User: This site on a GNAT family acetyltransferase mixes charged, polar and greasy side chains across a helix, a strand and a loop. How can a minibinder cover the nonpolar parts without depriving the polar groups of partners?

Target sequence: MSITIYNDCDEQEFINSVRINGLLKHNMKRTNGKLKVPDIEFTNIARNDKGDIVGGVSGSTYLSSLEVEVLWVQEAYRGQKIASRLLEVIEHQAITAGCQIAHLTTYSFQAPLFYQKQGYVICGEVDGFPDDIRLYTLKKQL

Starting binder: MKIELKNANILEYDDKTIVILKFEVDGEFAVHANAYVDKEKEVSYSFNKIDPKINKSYPFGKNDEELREEVEKVIKEYLKKEGLI

Structure prediction before any mutation:
Amino acid sequence: MSITIYNDCDEQEFINSVRINGLLKHNMKRTNGKLKVPDIEFTNIARNDKGDIVGGVSGSTYLSSLEVEVLWVQEAYRGQKIASRLLEVIEHQAITAGCQIAHLTTYSFQAPLFYQKQGYVICGEVDGFPDDIRLYTLKKQL
Amino acid sequence: MKIELKNANILEYDDKTIVILKFEVDGEFAVHANAYVDKEKEVSYSFNKIDPKINKSYPFGKNDEELREEVEKVIKEYLKKEGLI
Repeated sequence: MSITIYNDCDEQEFINSVRINGLLKHNMKRTNGKLKVPDIEFTNIARNDKGDIVGGVSGSTYLSSLEVEVLWVQEAYRGQKIASRLLEVIEHQAITAGCQIAHLTTYSFQAPLFYQKQGYVICGEVDGFPDDIRLYTLKKQL
Repeated sequence: MKIELKNANILEYDDKTIVILKFEVDGEFAVHANAYVDKEKEVSYSFNKIDPKINKSYPFGKNDEELREEVEKVIKEYLKKEGLI
């Protein structure tokens, strides 16, 4: 039997065959008994008195860990601890769900110092980006 | 309907208290809830169901009104016990 590698595949076919029926099934099989926290997506938003969304945080759980995926606050509302409150809420949602660690990535031009003030520590980095930009991986014990 | 509180975390801020709770309902599925208690002790809620078959959460819909009412009663009892209302 010969194997040929192609660069043409339907996106949904790749998702179903490789991601879902391949890697996901493999991971579920290999982690049986250690997936006590279901995969949960958390989304929280901050609204002003008029009901406008001024910021938000989103993340998901896997392997009893929280990955924080998005944290953003409108510039006009910064300096009011809205980002730290959003982060604290999603962290406690993860704690309540049974997560033991939180992690995220942030670029050097984003807000690595903010996360460090929130108790995150840098545990890895990727360099080689233009203009000496770095990607940091940060973690926090919950 | 049997609603069991499994975990709770209390976040106190100057302008409100946010209580984050996890319930098990009838031994069949989980409910994750936030209760928002303002300075006047008025409470509002946000709810999500965890579907164990697909291992995902989603918000309560229009067909969840009985569940919402029952979980809110349990949350209010918890809040009174903790002195938050």

Model: Covering nonpolar surface generally helps, while polar groups that lose water need new hydrogen bonds, so each substitution shifts a balance. All structures and binding effects here are computed, with none measured experimentally. The starting binder, our first running best, has no reliably predicted placement on the target.

User: What does N48→I do in the binder?

Model: N48→I is predicted to be damaging. It replaces an amide on the binder's fourth strand with a branched hydrocarbon. Neither version docks convincingly, so contacts cannot explain the difference. The start remains the running best.

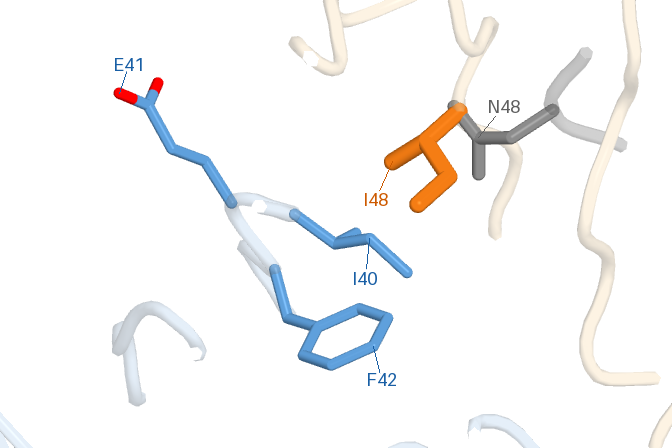
Binder N48→I, with the old side chain gray, the new one orange, and target I40, E41 and F42 blue. Only one of the repeated predictions is pictured each time, with dashes for its possible hydrogen bonds; the description keeps to bonds found in a majority of the models.

User: And K22→L?

Model: K22→L is predicted to be advantageous. The binder now has a defined placement, in which L22, on its second strand, grazes target T96. So light a contact explains little, though exchanging a flexible, charged side chain for a nonpolar one may make this face easier to bury. This mutant becomes the running best.

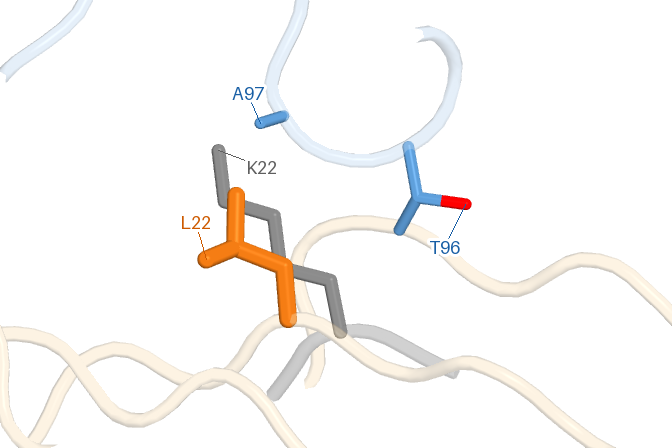
Binder K22→L with target T96 and A97.

User: What about Y13→R?

Model: The prediction for Y13→R is damaging. In the running best, this loop tyrosine lies against target R85 and hydrogen-bonds to target E88, both on the helix. With arginine, the placement becomes uncertain. Arginine could in principle pair with E88, but it lacks the aromatic ring and may repel R85.

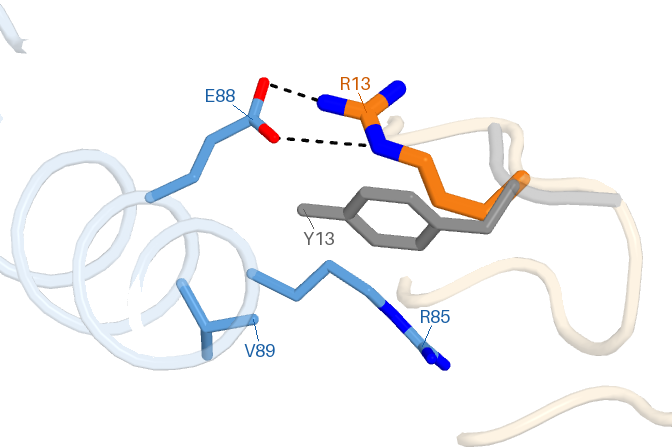
Binder Y13→R with target R85, E88 and V89.

User: How does Y13→M/K16→R fare?

Model: Y13→M/K16→R is predicted to be very damaging. Methionine cannot reproduce tyrosine's hydrogen bond to target E88, while arginine preserves the charge of binder K16, a loop residue that skims target R85. The mutant has no dependable docking geometry, and the effects of the two substitutions cannot be separated.

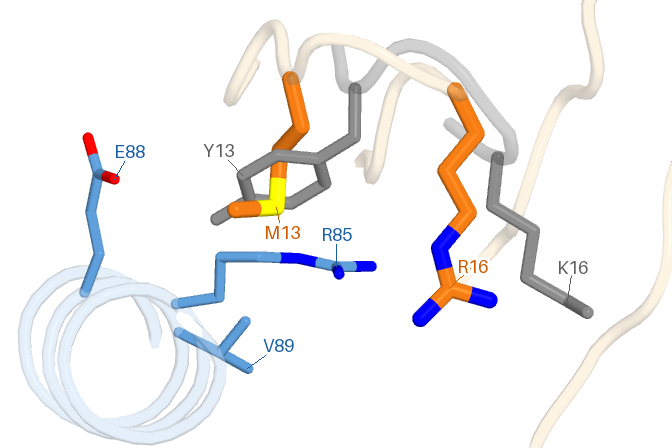
Binder Y13→M/K16→R with target R85, E88 and V89.

User: What happens with L11→G?

Model: A severely damaging effect is predicted for L11→G. From the binder's first strand, leucine nestles against target E88, V89 and H92. Glycine removes that side chain and may loosen the strand too, either of which could explain why the binder no longer settles in place.

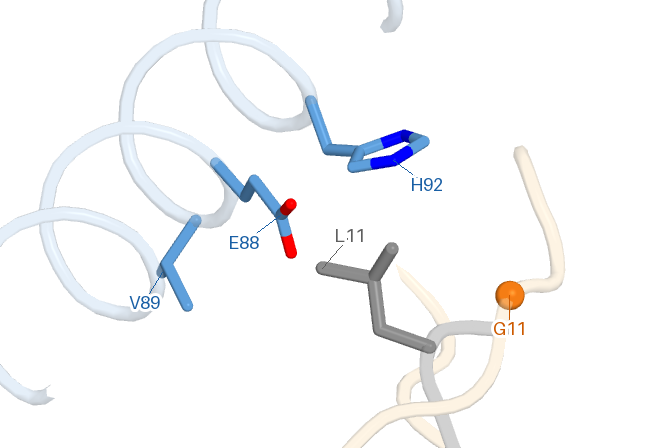
Binder L11→G with target E88, V89 and H92.

User: And I50→D?

Model: I50→D is predicted to be highly damaging. This fourth-strand isoleucine rests against target P38 and I40, both nonpolar. Aspartate would bring a charge onto a patch that probably cannot compensate for its lost water, and the mutant's position is unresolved.

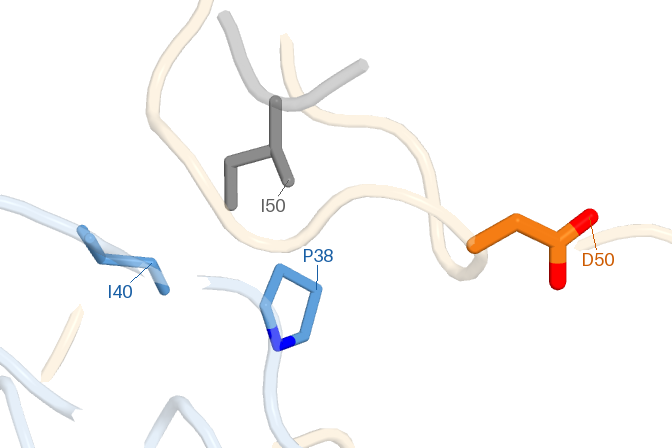
Binder I50→D, overlaid on the earlier design's pose, with target P38 and I40.

User: What does L22→S do?

Model: L22→S comes out as damaging in the predictions. Leucine's light touch on target T96 gives way to an uncertain complex. Since both lysine and serine do worse here, leucine's nonpolar bulk seems to matter beyond simply removing a charge. L22 stays.

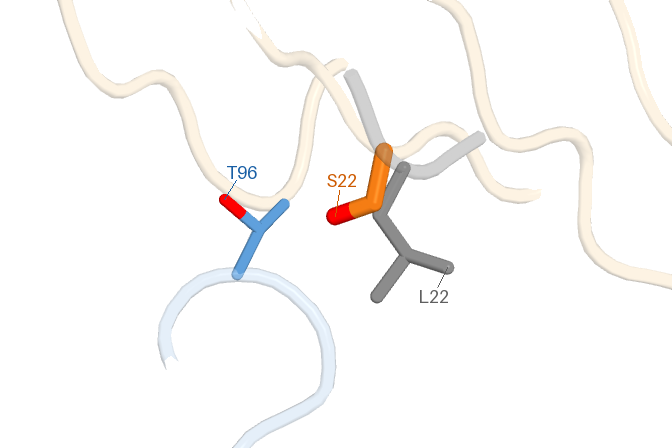
Binder L22→S with target T96.

User: How about L11→H?

Model: L11→H is predicted to be strongly damaging. Leucine's fit against target E88, V89 and H92 has no clear replacement, as the mutant cannot be placed reliably. Histidine has bulk but is flat and polar. Together with the glycine result, this suggests a need for aliphatic shape.

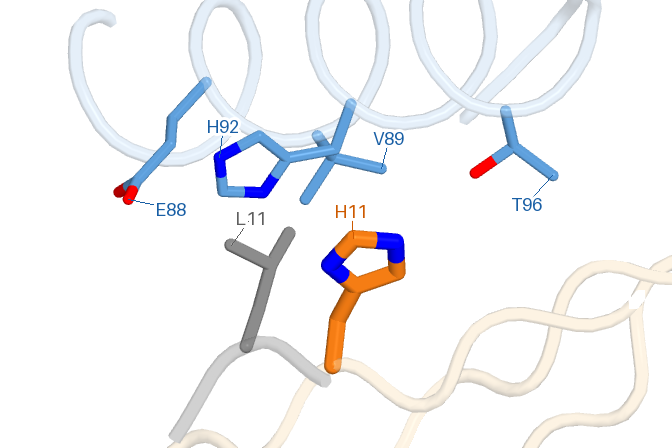
Binder L11→H with target E88, V89, H92 and T96.

User: And Y13→N?

Model: For Y13→N, the predicted effect is very damaging. Asparagine can form hydrogen bonds, but is probably too short to reach target E88 or cover target R85 as tyrosine does. No trustworthy arrangement emerges, and Y13 is retained.

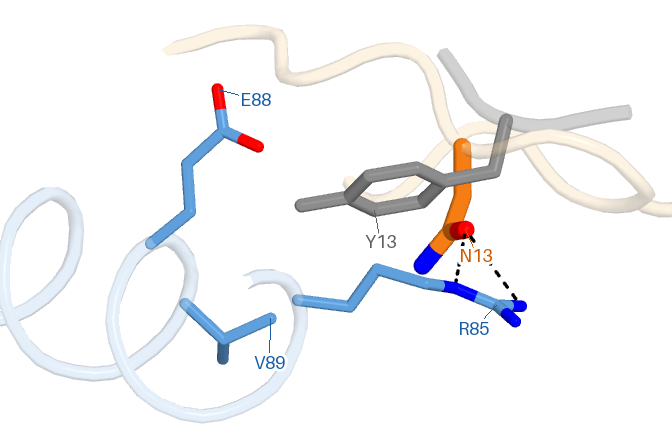
Binder Y13→N with target R85, E88 and V89.

User: What comes of K16→M?

Model: K16→M is predicted to be severely damaging. The loop lysine only brushes target R85, yet methionine leaves the docking uncertain. That contact does not account for so large an effect. Lysine might instead support the loop's shape or solvation.

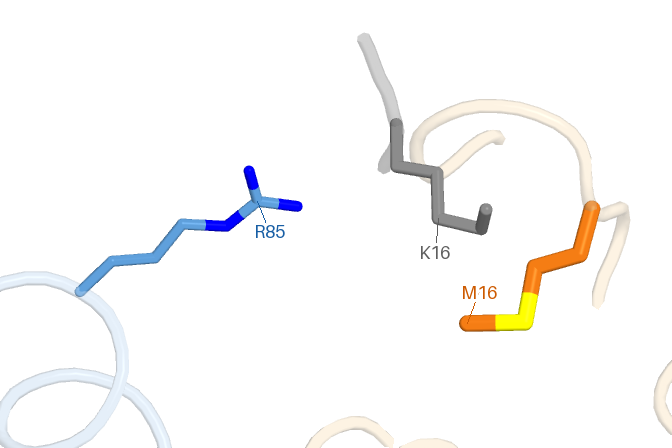
Binder K16→M, overlaid on the earlier design's pose, with target R85.

User: What does N48→I do on the current running best?

Model: Here N48→I is predicted to be highly advantageous. Asparagine has no persistent target contact, whereas isoleucine lies against target I40 and F42, plausibly extending the nonpolar patch formed by binder I50. Elsewhere, binder N55 loses its contact with target P38.

The same substitution is predicted to be damaging in the start, which differs only at binder position 22. Perhaps the added packing helps only once the binder has a defined placement. The running best now carries K22→L/N48→I.

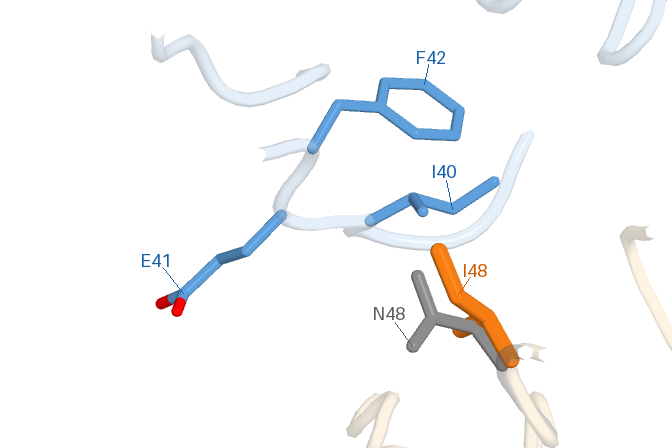
Binder N48→I with target I40, E41 and F42.

User: What about L11→A/N34→S?

Model: Predictions mark L11→A/N34→S as very damaging. Alanine trims the leucine that meets target E88, V89 and H92, while serine shortens the third-strand residue that hydrogen-bonds to target Q93. The mutant lacks a settled position. Losing leucine fits the earlier results at binder position 11, but serine's share is unknown.

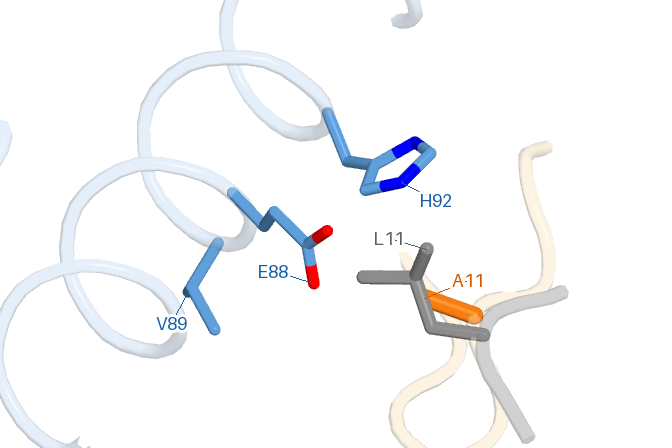
Binder L11→A with target E88, V89 and H92.

User: And L21→T?

Model: L21→T is predicted to be strongly damaging. This second-strand leucine makes only glancing contact with target T96, and with threonine the complex is poorly defined. The interface offers little explanation. A smaller, more polar residue may disturb the binder's own packing.

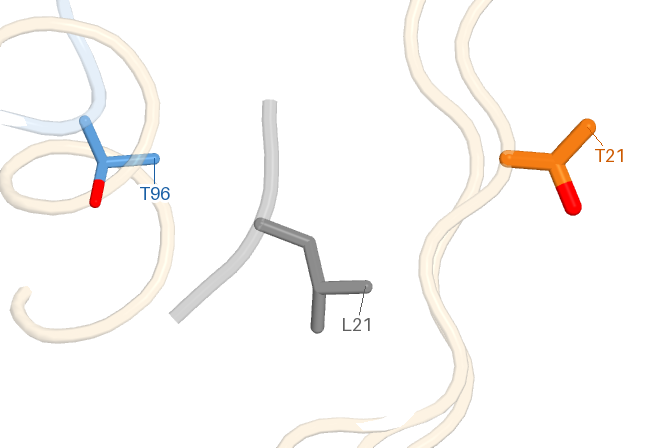
Binder L21→T, overlaid on the earlier design's pose, with target T96.

User: How does S57→K fare?

Model: A highly damaging outcome is predicted for S57→K. Serine, on the binder's fifth strand, sits against target I40 and hydrogen-bonds to the backbone of target E41. Lysine instead leans on E41 and hydrogen-bonds to target T43. Meanwhile, binder I48 loses target I40 and F42, and binder I50 loses target P38. The longer side chain seems to gain its new contacts at the expense of the neighboring nonpolar patch.

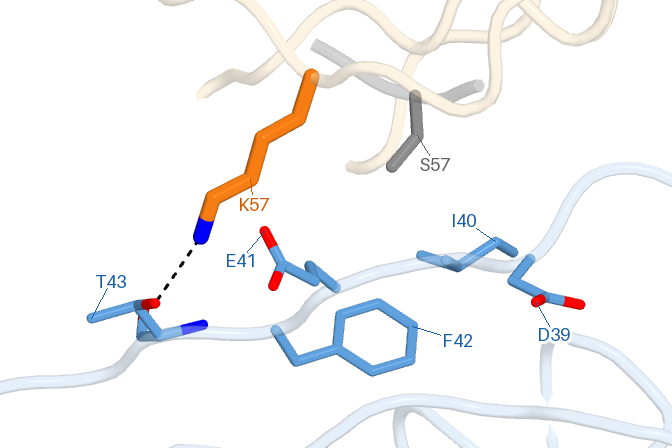
Binder S57→K with target D39, I40, E41, F42 and T43.

User: What happens with N34→T/P52→Y?

Model: N34→T/P52→Y is predicted to be advantageous. Threonine keeps the hydrogen bond to target Q93, and its branched shape generally suits a strand. In a binder loop, tyrosine reaches target P38, where proline has no lasting contact.

Other contacts shift as well. Binder H32 gains target A97. Binder N55 regains target P38 while giving up packing and a hydrogen bond with target D39, and binder S57 moves its hydrogen bond from the backbone of target E41 to that of D39. Better coverage of P38 may help, but neither substitution can be credited alone. Both enter the running best.

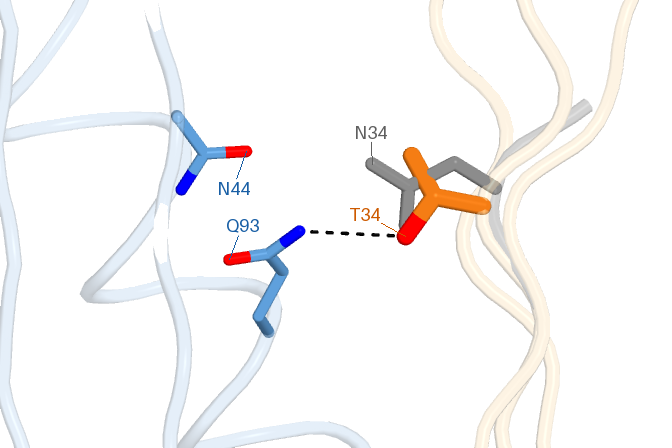
Binder N34→T with target N44 and Q93.

User: And D15→M/I18→A?

Model: D15→M/I18→A is predicted to be damaging. Binder D15, in a loop, forms a salt bridge with target R85, and binder I18, on the second strand, lightly touches target V89. Neither replacement maintains a target contact. The cost could come from the lost charge pair, the reduced strand bulk or both, and the running best is unchanged.

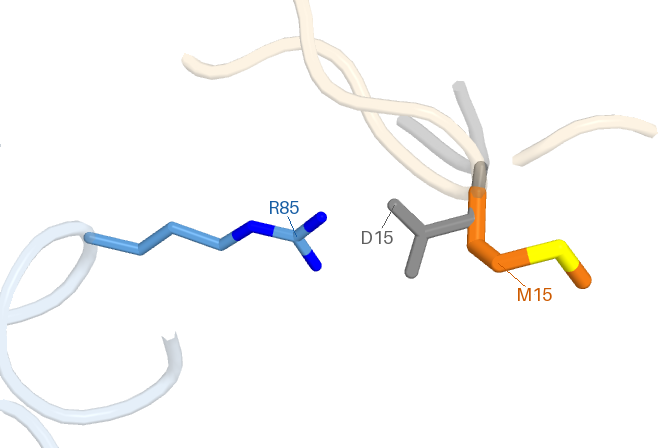
Binder D15→M with target R85.

User: Which design ranks highest overall?

Model: The mutant carrying K22→L/N34→T/N48→I/P52→Y ranks far above the start and has a confidently predicted interface.

Its sequence: MKIELKNANILEYDDKTIVILLFEVDGEFAVHATAYVDKEKEVSYSFIKIDYKINKSYPFGKNDEELREEVEKVIKEYLKKEGLI

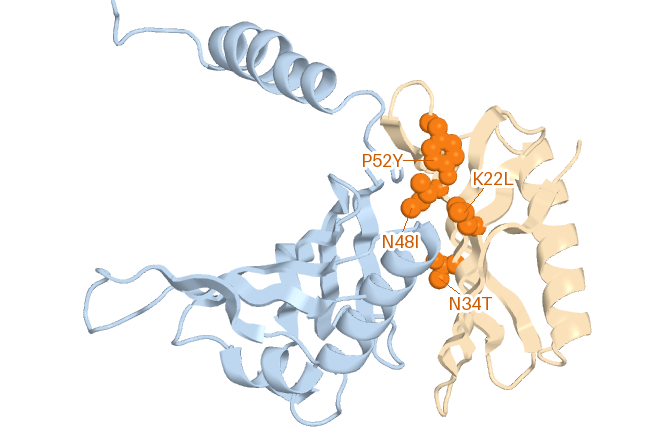
The whole final complex, with the target pale blue, the binder pale orange, and side chains that differ from the start as orange spheres.

User: What does this target want from a binder?

Model: Along the target helix, the predictions favor an aliphatic binder L11 against target E88, V89 and H92, and binder Y13 offering a ring to target R85 and a hydroxyl to E88. An acidic binder D15 pairs with R85, and binder T34 hydrogen-bonds to target Q93. Binder N7, N9, I20 and H32 also meet this helix, though no mutant tests them.

Over target P38, I40 and F42, the predictions favor nonpolar binder I48 and I50, accompanied by aromatic Y52, with small, polar S57 bonding to the target backbone. Leucine is also preferred at binder positions 21 and 22, and lysine at 16, despite their scant contact.

The predictions argue against shrinking binder L11 or making it polar, giving up Y13, placing a charge at position 50, or crowding position 57 with a long side chain. They also favor judging substitutions in context, since I48 helps with L22 present and hurts with K22.